The target is a HicB-like antitoxin domain-containing protein from a toxin-antitoxin system.

Target sequence: MKKYLVIFEHTSTGYSAYAPDLPGLAAFGETRAEVEQNAREGIAFHIEGLLLEGLPIPEPSTESATLEVAVA

Its site combines a strand, a helix and short adjoining loops. The binder is an antibody Fv.

Starting sequences: VH: EVQLVQSGAEVKKPGESLKISCKGSGYTFTSYVIGWVRQMPGKGLEWMGYIKTSISFIRYSEKFKVQVTISADKSISTAYLQWSSLKASDTAMYYCARIPEDEGRIRPLDVWGQGTLVTVSS VL: DIVMTQTPLSLSVTPGQPASISCRSSQSVLTERGNNLLHWYLQKPGQSPQLLIYEASNRASGVPDRFSGSGSGTDFTLKISRVEAEDVGVYYCMQNLQFPYTFGQGTKVEIK

This is the structural model for those sequences.
């Protein structure tokens, strides 16, 4: 029941994704829907592994915002 | 038989790009995680990261996360390790190895590739 | 990171004699289920590493019974009861309890 912020980026072949609170993880997909599903499954896989080995689960702590700023 | 066959040795100059490959055969490629291990000349083994090949999900060691890209093309049962701009300090032997999956458990590296020697010199 | 420290870093052994290699981890590698995620690999000259012992004490398939592993938590030992010429190489312990996975520095075993 944890919510991790996931950042999606365009690439030349589709999309990549990462989660700031889960450093060193990345996912790829050809479509936005595919990369999101791959990230969801990959994060779940990672967390299940931590649970099975009795390791601490990183707490989500990152927020995002879109800020409007004036530029010259 | 189960094999990981890596691409051949490379001699490169600083600043050049490189992509080396690791092709799996004799097993279901997408049922295993592929890890990468570096061995610098005369040094020990260093873990770099892995890819869960079924969904292109990667985990990097902190040391390597900005230095290399790990990827896979499951349609040809191949994993890749890639540099956008090589440095002399990237001179090393690079091994791929597979990791059995068991419902999220990480198992030991059971089959290793033969290694790819990368030499980066001016 | 969990630091793995091997001693000795080099061994020169008369054929037929025993050898013993120590591996110490900076943190326990024992899981809550009682498994030690500590493994031993051998890299023979000019070859890629091969798995010898997994989870501290289990021999991998095809590994001769002169190889044995023991220990728990932070202190582990690999023993070769009678060293043969084919056992020459560098031995590494490795933990995969905590990412990044880490190897010991290696112990080079030679025949004298």
């Amino acid at each position: 029941m944890k919510k991790y912020l996931v950042i999606f980026e365009h690439t030349s072949t589709g999309y990549s994704a990462y989660a700031p609170d889960l450093p060193g993880l990345a996912a790829f997909g050809e479509t936005r829907a595919e990369v999101e599903q791959n990230a969801r499954e990959g994060i779940a896989f990672h967390i299940e592994g931590l649970l099975l080995e009795g390791l601490p689960i990183p707490e989500p702590s990152t927020e995002s915002a879109t800020l409007e700023v004036a530029v010259a | 038989e189960v094999q990981l066959v890596q691409s051949g040795a490379e001699v490169k100059k600083p600043g050049e790009s490189l992509k080396i490959s690791c092709k799996g055969s004799g097993y279901t490629f997408t049922s295993y995680v592929i890890g990468w291990v570096r061995q610098m000349p005369g040094k020990g083994l260093e873990w770099m990261g892995y890819i869960k090949t079924s969904i292109s999900f990667i985990r990097y060691s902190e040391k390597f996360k900005v230095q290399v890209t790990i990827s896979a093309d499951k349609s040809i049962s191949t994993a890749y390790l890639q540099w956008s701009s090589l440095k002399a300090s990237d001179t090393a032997m690079y091994y791929c190895a597979r990791i059995p999956e068991d419902e999220g458990r990480i198992r030991p590296l059971d089959v290793w590739g033969q290694g790819t020697l990368v030499t980066v010199s001016s | 990171d969990i630091v793995m420290t091997q001693t000795p870093l080099s061994l020169s052994v008369t054929p037929g004699q025993p050898a013993s290699i120590s591996c110490r981890s900076s943190q326990s590698v024992l899981t809550e289920r009682g498994n030690n995620l500590l493994h031993w690999y051998l890299q023979k000259p000019g070859q890629s590493p091969q798995l010898l012992i997994y989870e501290a004490s289990n021999r991998a398939s095809g590994v001769p019974d002169r190889f044995s592993g023991s220990g728990s938590g932070t202190d582990f030992t690999l023993k070769i009861s009678r060293v043969e010429a084919e056992d020459v190489g560098v031995y590494y312990c490795m933990q995969n309890l905590q990412f990044p996975y880490t190897f010991g520095q290696g112990t080079k075993v030679e025949i004298k």

Residues are numbered sequentially along each chain, not by an antibody scheme. All structures and outcomes here come from comparing computed predictions, and none is measured.

In the starting design, heavy-chain S56, I58 and Y60 form backbone hydrogen bonds with target F28, A26 and G24, along the strand and its adjoining loop. Other CDR-H2 residues reach the helix, while the light chain meets its far end around target E53. Each trial alters the parent sequence, meaning the best design so far.

Adding light-chain Q98→E to the binder should make binding no different. The CDR-L3 glutamine only grazes target L55, and the similarly sized but charged glutamate keeps no stable contact. Elsewhere, heavy-chain E101 gains packing against target F45, while heavy-chain R59 loses its packing against target H46. The parent sequence stands.

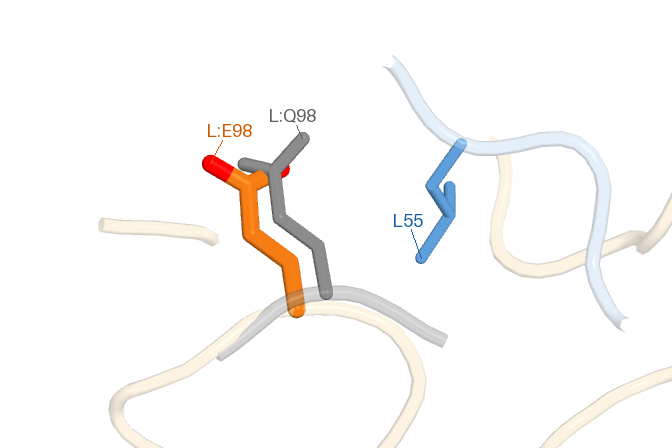
Light-chain Q98→E, with the old side chain in gray, the new one in orange and target L55 in blue. In every panel, a dashed line is a polar contact in that particular model; the text follows the consensus of the predictions, so the two can differ.

If heavy-chain I55→S is made, the binder is predicted to bind far worse. The CDR-H2 isoleucine rests against N38 and E41 on the target helix, and its backbone hydrogen-bonds to N38. The serine variant cannot be placed reliably, so its contacts are unknown, but a small polar side chain probably cannot supply that packing. Isoleucine stays.

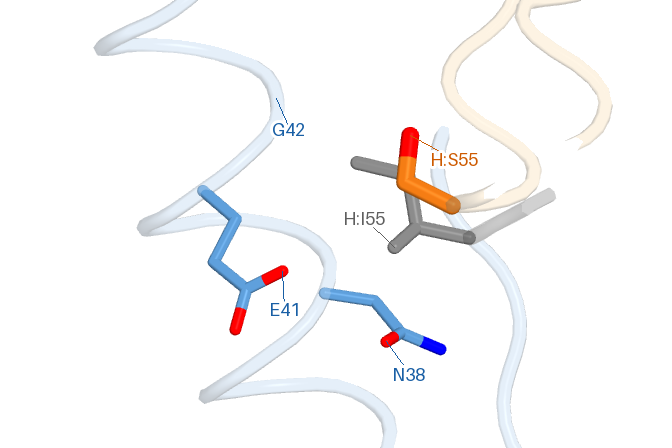
Heavy-chain I55→S, laid onto the parent's pose beside target N38, E41 and G42.

With light-chain E32→K, the modelled binder binds more readily. Both side chains lie against target G54 from CDR-L1, so the charge reversal leaves the local contact unchanged. The benefit may be indirect, as light-chain R33 now meets target L52 and heavy-chain E101 meets target F45. The change enters the parent sequence.

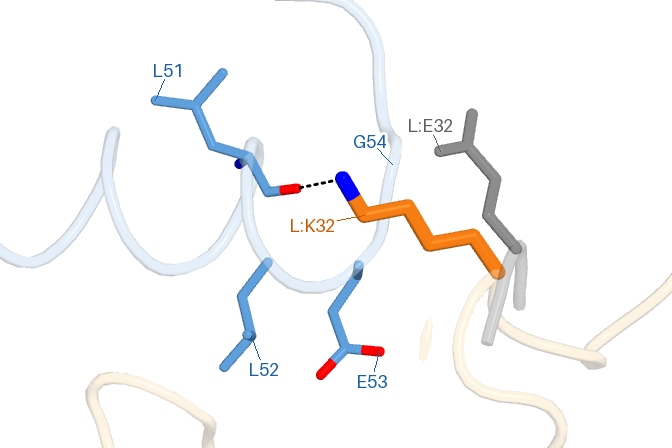
Light-chain E32→K beside target L51, L52, E53 and G54.

Adding heavy-chain I58→L should leave binding about the same. Either isomer covers A26 and F28 on the target strand and keeps the backbone hydrogen bond with A26, which suggests that the branching matters little. Heavy-chain R59 loses its hydrogen bond to target H46 at no evident cost. The change is not kept.

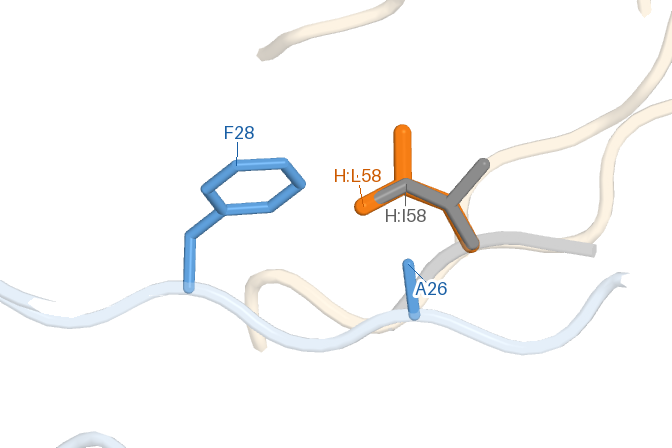
Heavy-chain I58→L beside target A26 and F28.

If heavy-chain K52→W is made, binding is expected to be far worse. Tryptophan contacts target F45 from CDR-H2, as lysine does, but heavy-chain E101 leaves that ring and heavy-chain R105 loses its salt bridge to target E53. New packing of heavy-chain Y60 with target G24 and light-chain L97 with target E53 does not compensate. The bulky indole may displace CDR-H3, and lysine stays.

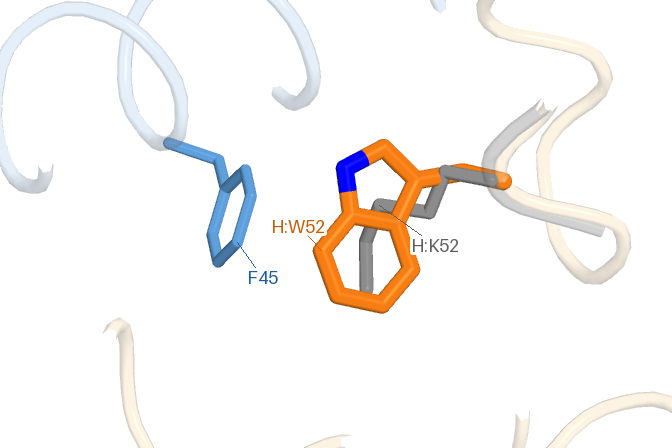
Heavy-chain K52→W beside target F45.

With heavy-chain E101→G, the binder is predicted to bind less readily. This CDR-H3 glutamate leans on target F45, whereas glycine has no side chain and makes no lasting contact. Lost packing, perhaps with a more flexible loop, is the likely cost. The change is dropped.

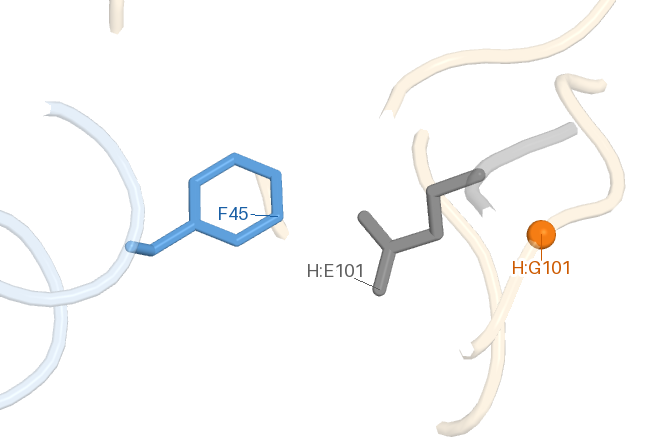
Heavy-chain E101→G beside target F45.

Adding heavy-chain R105→K should make little difference to binding. The CDR-H3 arginine lies along target L52 and E53 and forms a salt bridge with the latter, while lysine keeps the charge but only brushes L52. Light-chain L97 shifts from target L55 to E53. The salt bridge therefore seems dispensable here, though the parent sequence keeps arginine.

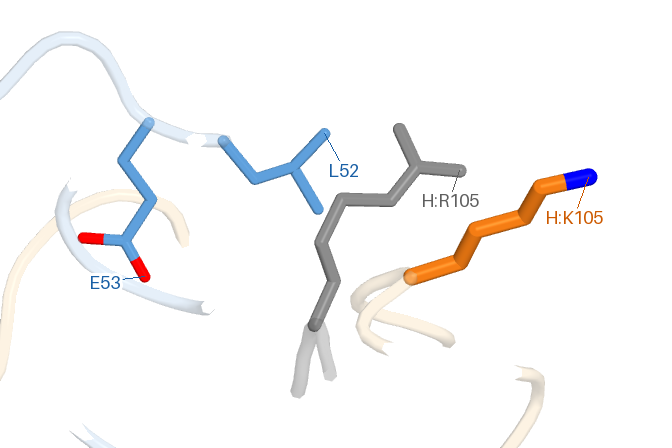
Heavy-chain R105→K beside target L52 and E53.

If heavy-chain F57→Y is made, predicted binding is far worse. The CDR-H2 phenylalanine sits between the target's strand and helix, against L25, G42 and I43. No dependable pose emerges for tyrosine. Its added hydroxyl plausibly finds neither room nor a hydrogen-bonding partner in this nonpolar recess, and phenylalanine is retained.

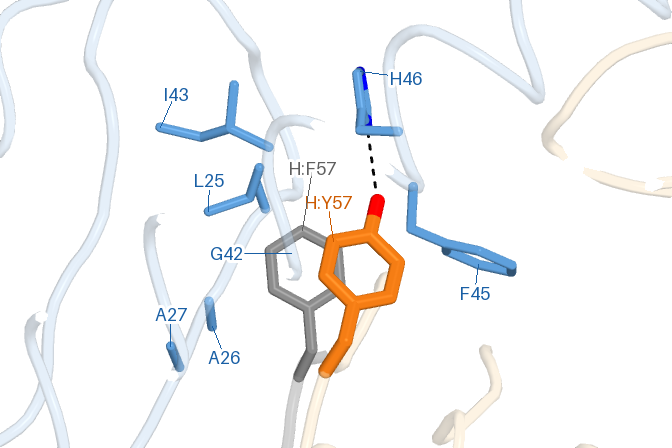
Heavy-chain F57→Y among target residues including L25, G42, I43 and H46.

With light-chain Q98→E, now alongside light-chain K32, the binder is expected to bind more readily. Glutamine has no persistent contact in this parent, and glutamate just reaches target L55, too little to explain the gain. The same change was neutral earlier, so its value appears to depend on the background, perhaps on the charge at light-chain position 32. It is carried forward.

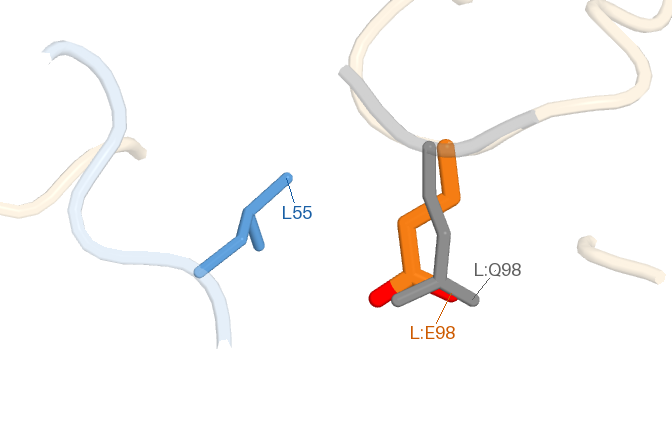
Light-chain Q98→E beside target L55.

Adding heavy-chain V33→L should make binding tighter. The CDR-H1 valine scarcely reaches target F45, while leucine, one carbon longer, settles against the ring. Heavy-chain R59 also gains packing against target H46. Better nonpolar coverage of the ring is a likely reason, and leucine joins the parent sequence.

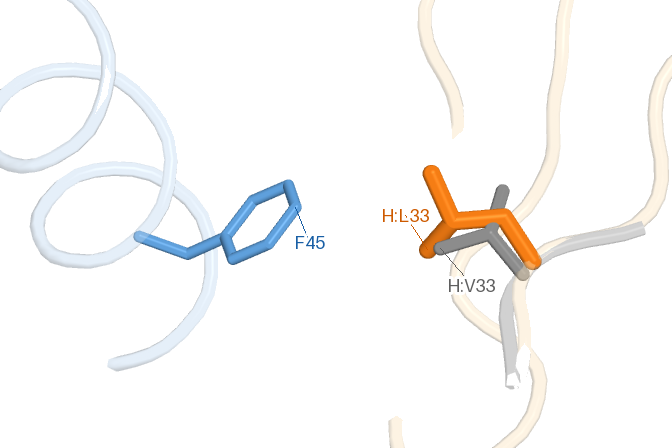
Heavy-chain V33→L beside target F45.

If heavy-chain S56→F is made, the binder is predicted to bind worse. Phenylalanine preserves serine's backbone hydrogen bond with target F28 and adds packing against it. However, neighbouring heavy-chain I55 loses both its hydrogen bond and its packing with target N38, so accommodating the ring seems to cost more than it returns. Serine stays.

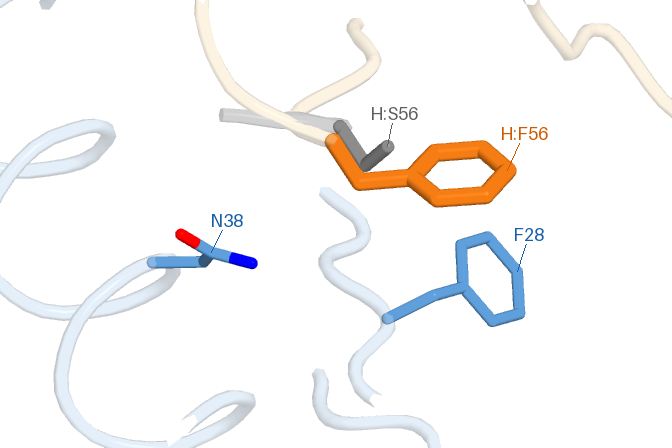
Heavy-chain S56→F beside target F28 and N38.

With heavy-chain L33→Y, the modelled binder binds far less readily. Tyrosine only skims target F45, where leucine fits closely, and heavy-chain Y50, E101 and I106 all lose their packing against that ring. Heavy-chain F57 does gain contact with target A39. Valine thus appears too short and tyrosine too bulky for this cluster, and leucine remains.

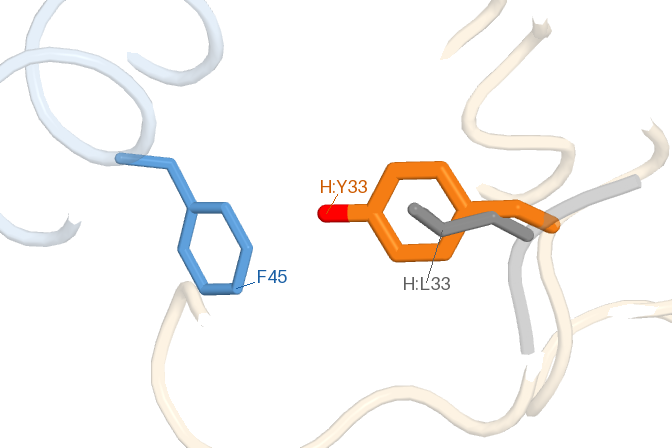
Heavy-chain L33→Y beside target F45.

Adding heavy-chain R59→F should leave binding much as it is. Like arginine, phenylalanine rests on target L25 and H46, and it also reaches G24, so charge seems unnecessary at this CDR-H2 position. Other shifts may cancel out: among them, heavy-chain R105 gains a salt bridge with target E53, while heavy-chain I55 loses its hydrogen bond to target N38. The parent sequence is unchanged.

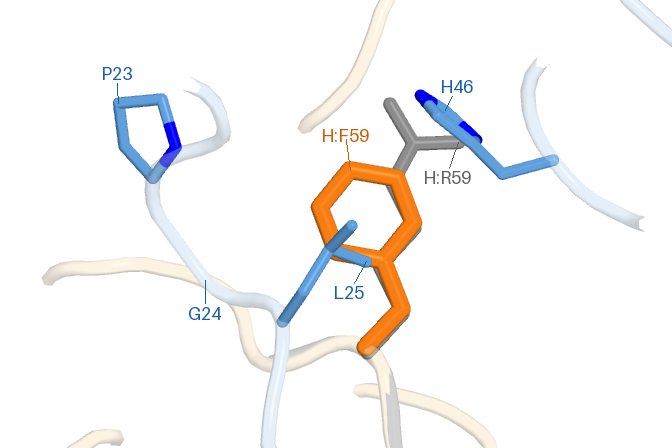
Heavy-chain R59→F beside target P23, G24, L25 and H46.

If heavy-chain F57→V is made, binding is expected to be far worse. Valine keeps contact with target L25 and G42 and picks up A27 and N38, but no longer reaches I43. A new hydrogen bond from heavy-chain R59 to target H46 does not offset this. Together with the tyrosine result, this suggests a recess that needs phenylalanine's size and nonpolar tip. The change is dropped.

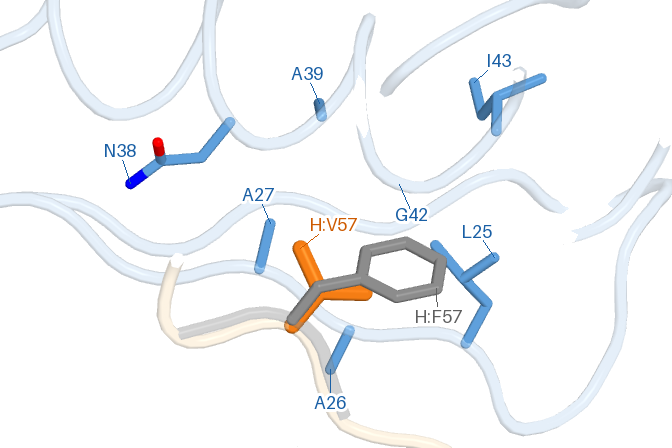
Heavy-chain F57→V among target residues including L25, A27, N38, G42 and I43.

With light-chain T31→S, the binder is predicted to bind more readily. Threonine lies against target E53, and serine keeps that contact while adding a hydrogen bond. Light-chain K32 also gains a backbone hydrogen bond with E53, so removing the methyl group may let CDR-L1 settle more favorably. Heavy-chain S56 and F57 gain packing against target F28 and H46, respectively. The change is kept.

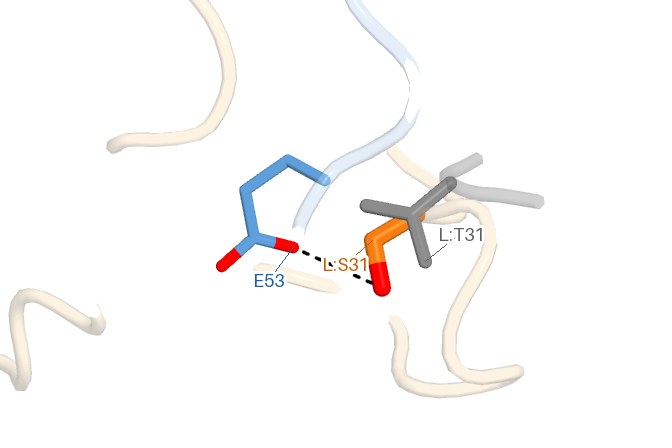
Light-chain T31→S beside target E53.

The best design overall carries heavy-chain V33→L with light-chain T31→S, E32→K and Q98→E. It is predicted to bind far better than the start, with a confidently modelled interface.

Final sequences: VH: EVQLVQSGAEVKKPGESLKISCKGSGYTFTSYLIGWVRQMPGKGLEWMGYIKTSISFIRYSEKFKVQVTISADKSISTAYLQWSSLKASDTAMYYCARIPEDEGRIRPLDVWGQGTLVTVSS VL: DIVMTQTPLSLSVTPGQPASISCRSSQSVLSKRGNNLLHWYLQKPGQSPQLLIYEASNRASGVPDRFSGSGSGTDFTLKISRVEAEDVGVYYCMQNLEFPYTFGQGTKVEIK

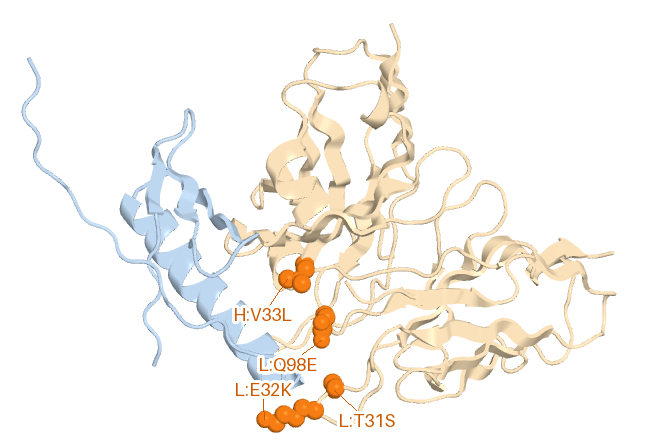
The final complex, with the target in pale blue, the binder in pale orange and side chains that differ from the start as orange spheres.

The predictions favor a binder that holds three parts of this target. Along the strand, they favor backbone pairing through heavy-chain positions 56, 58 and 60, with a small residue at 56, isoleucine at 55 against the helix, and phenylalanine at 57 between strand and helix. Heavy-chain position 58 accepts isoleucine or leucine, and 59 accepts arginine or phenylalanine.

Around target F45, they favor a medium-sized aliphatic side chain at heavy-chain position 33, supported by heavy-chain Y50, K52, E101 and I106. Near target E53, they favor a small hydrogen-bonding serine at light-chain position 31 and lysine at 32, with glutamate at 98 helping once that lysine is present.

The changes they disfavor are large aromatics at heavy-chain positions 33, 52 and 56, trimmed side chains at heavy-chain 55 and 101, and either shrinking heavy-chain F57 or adding a hydroxyl to it.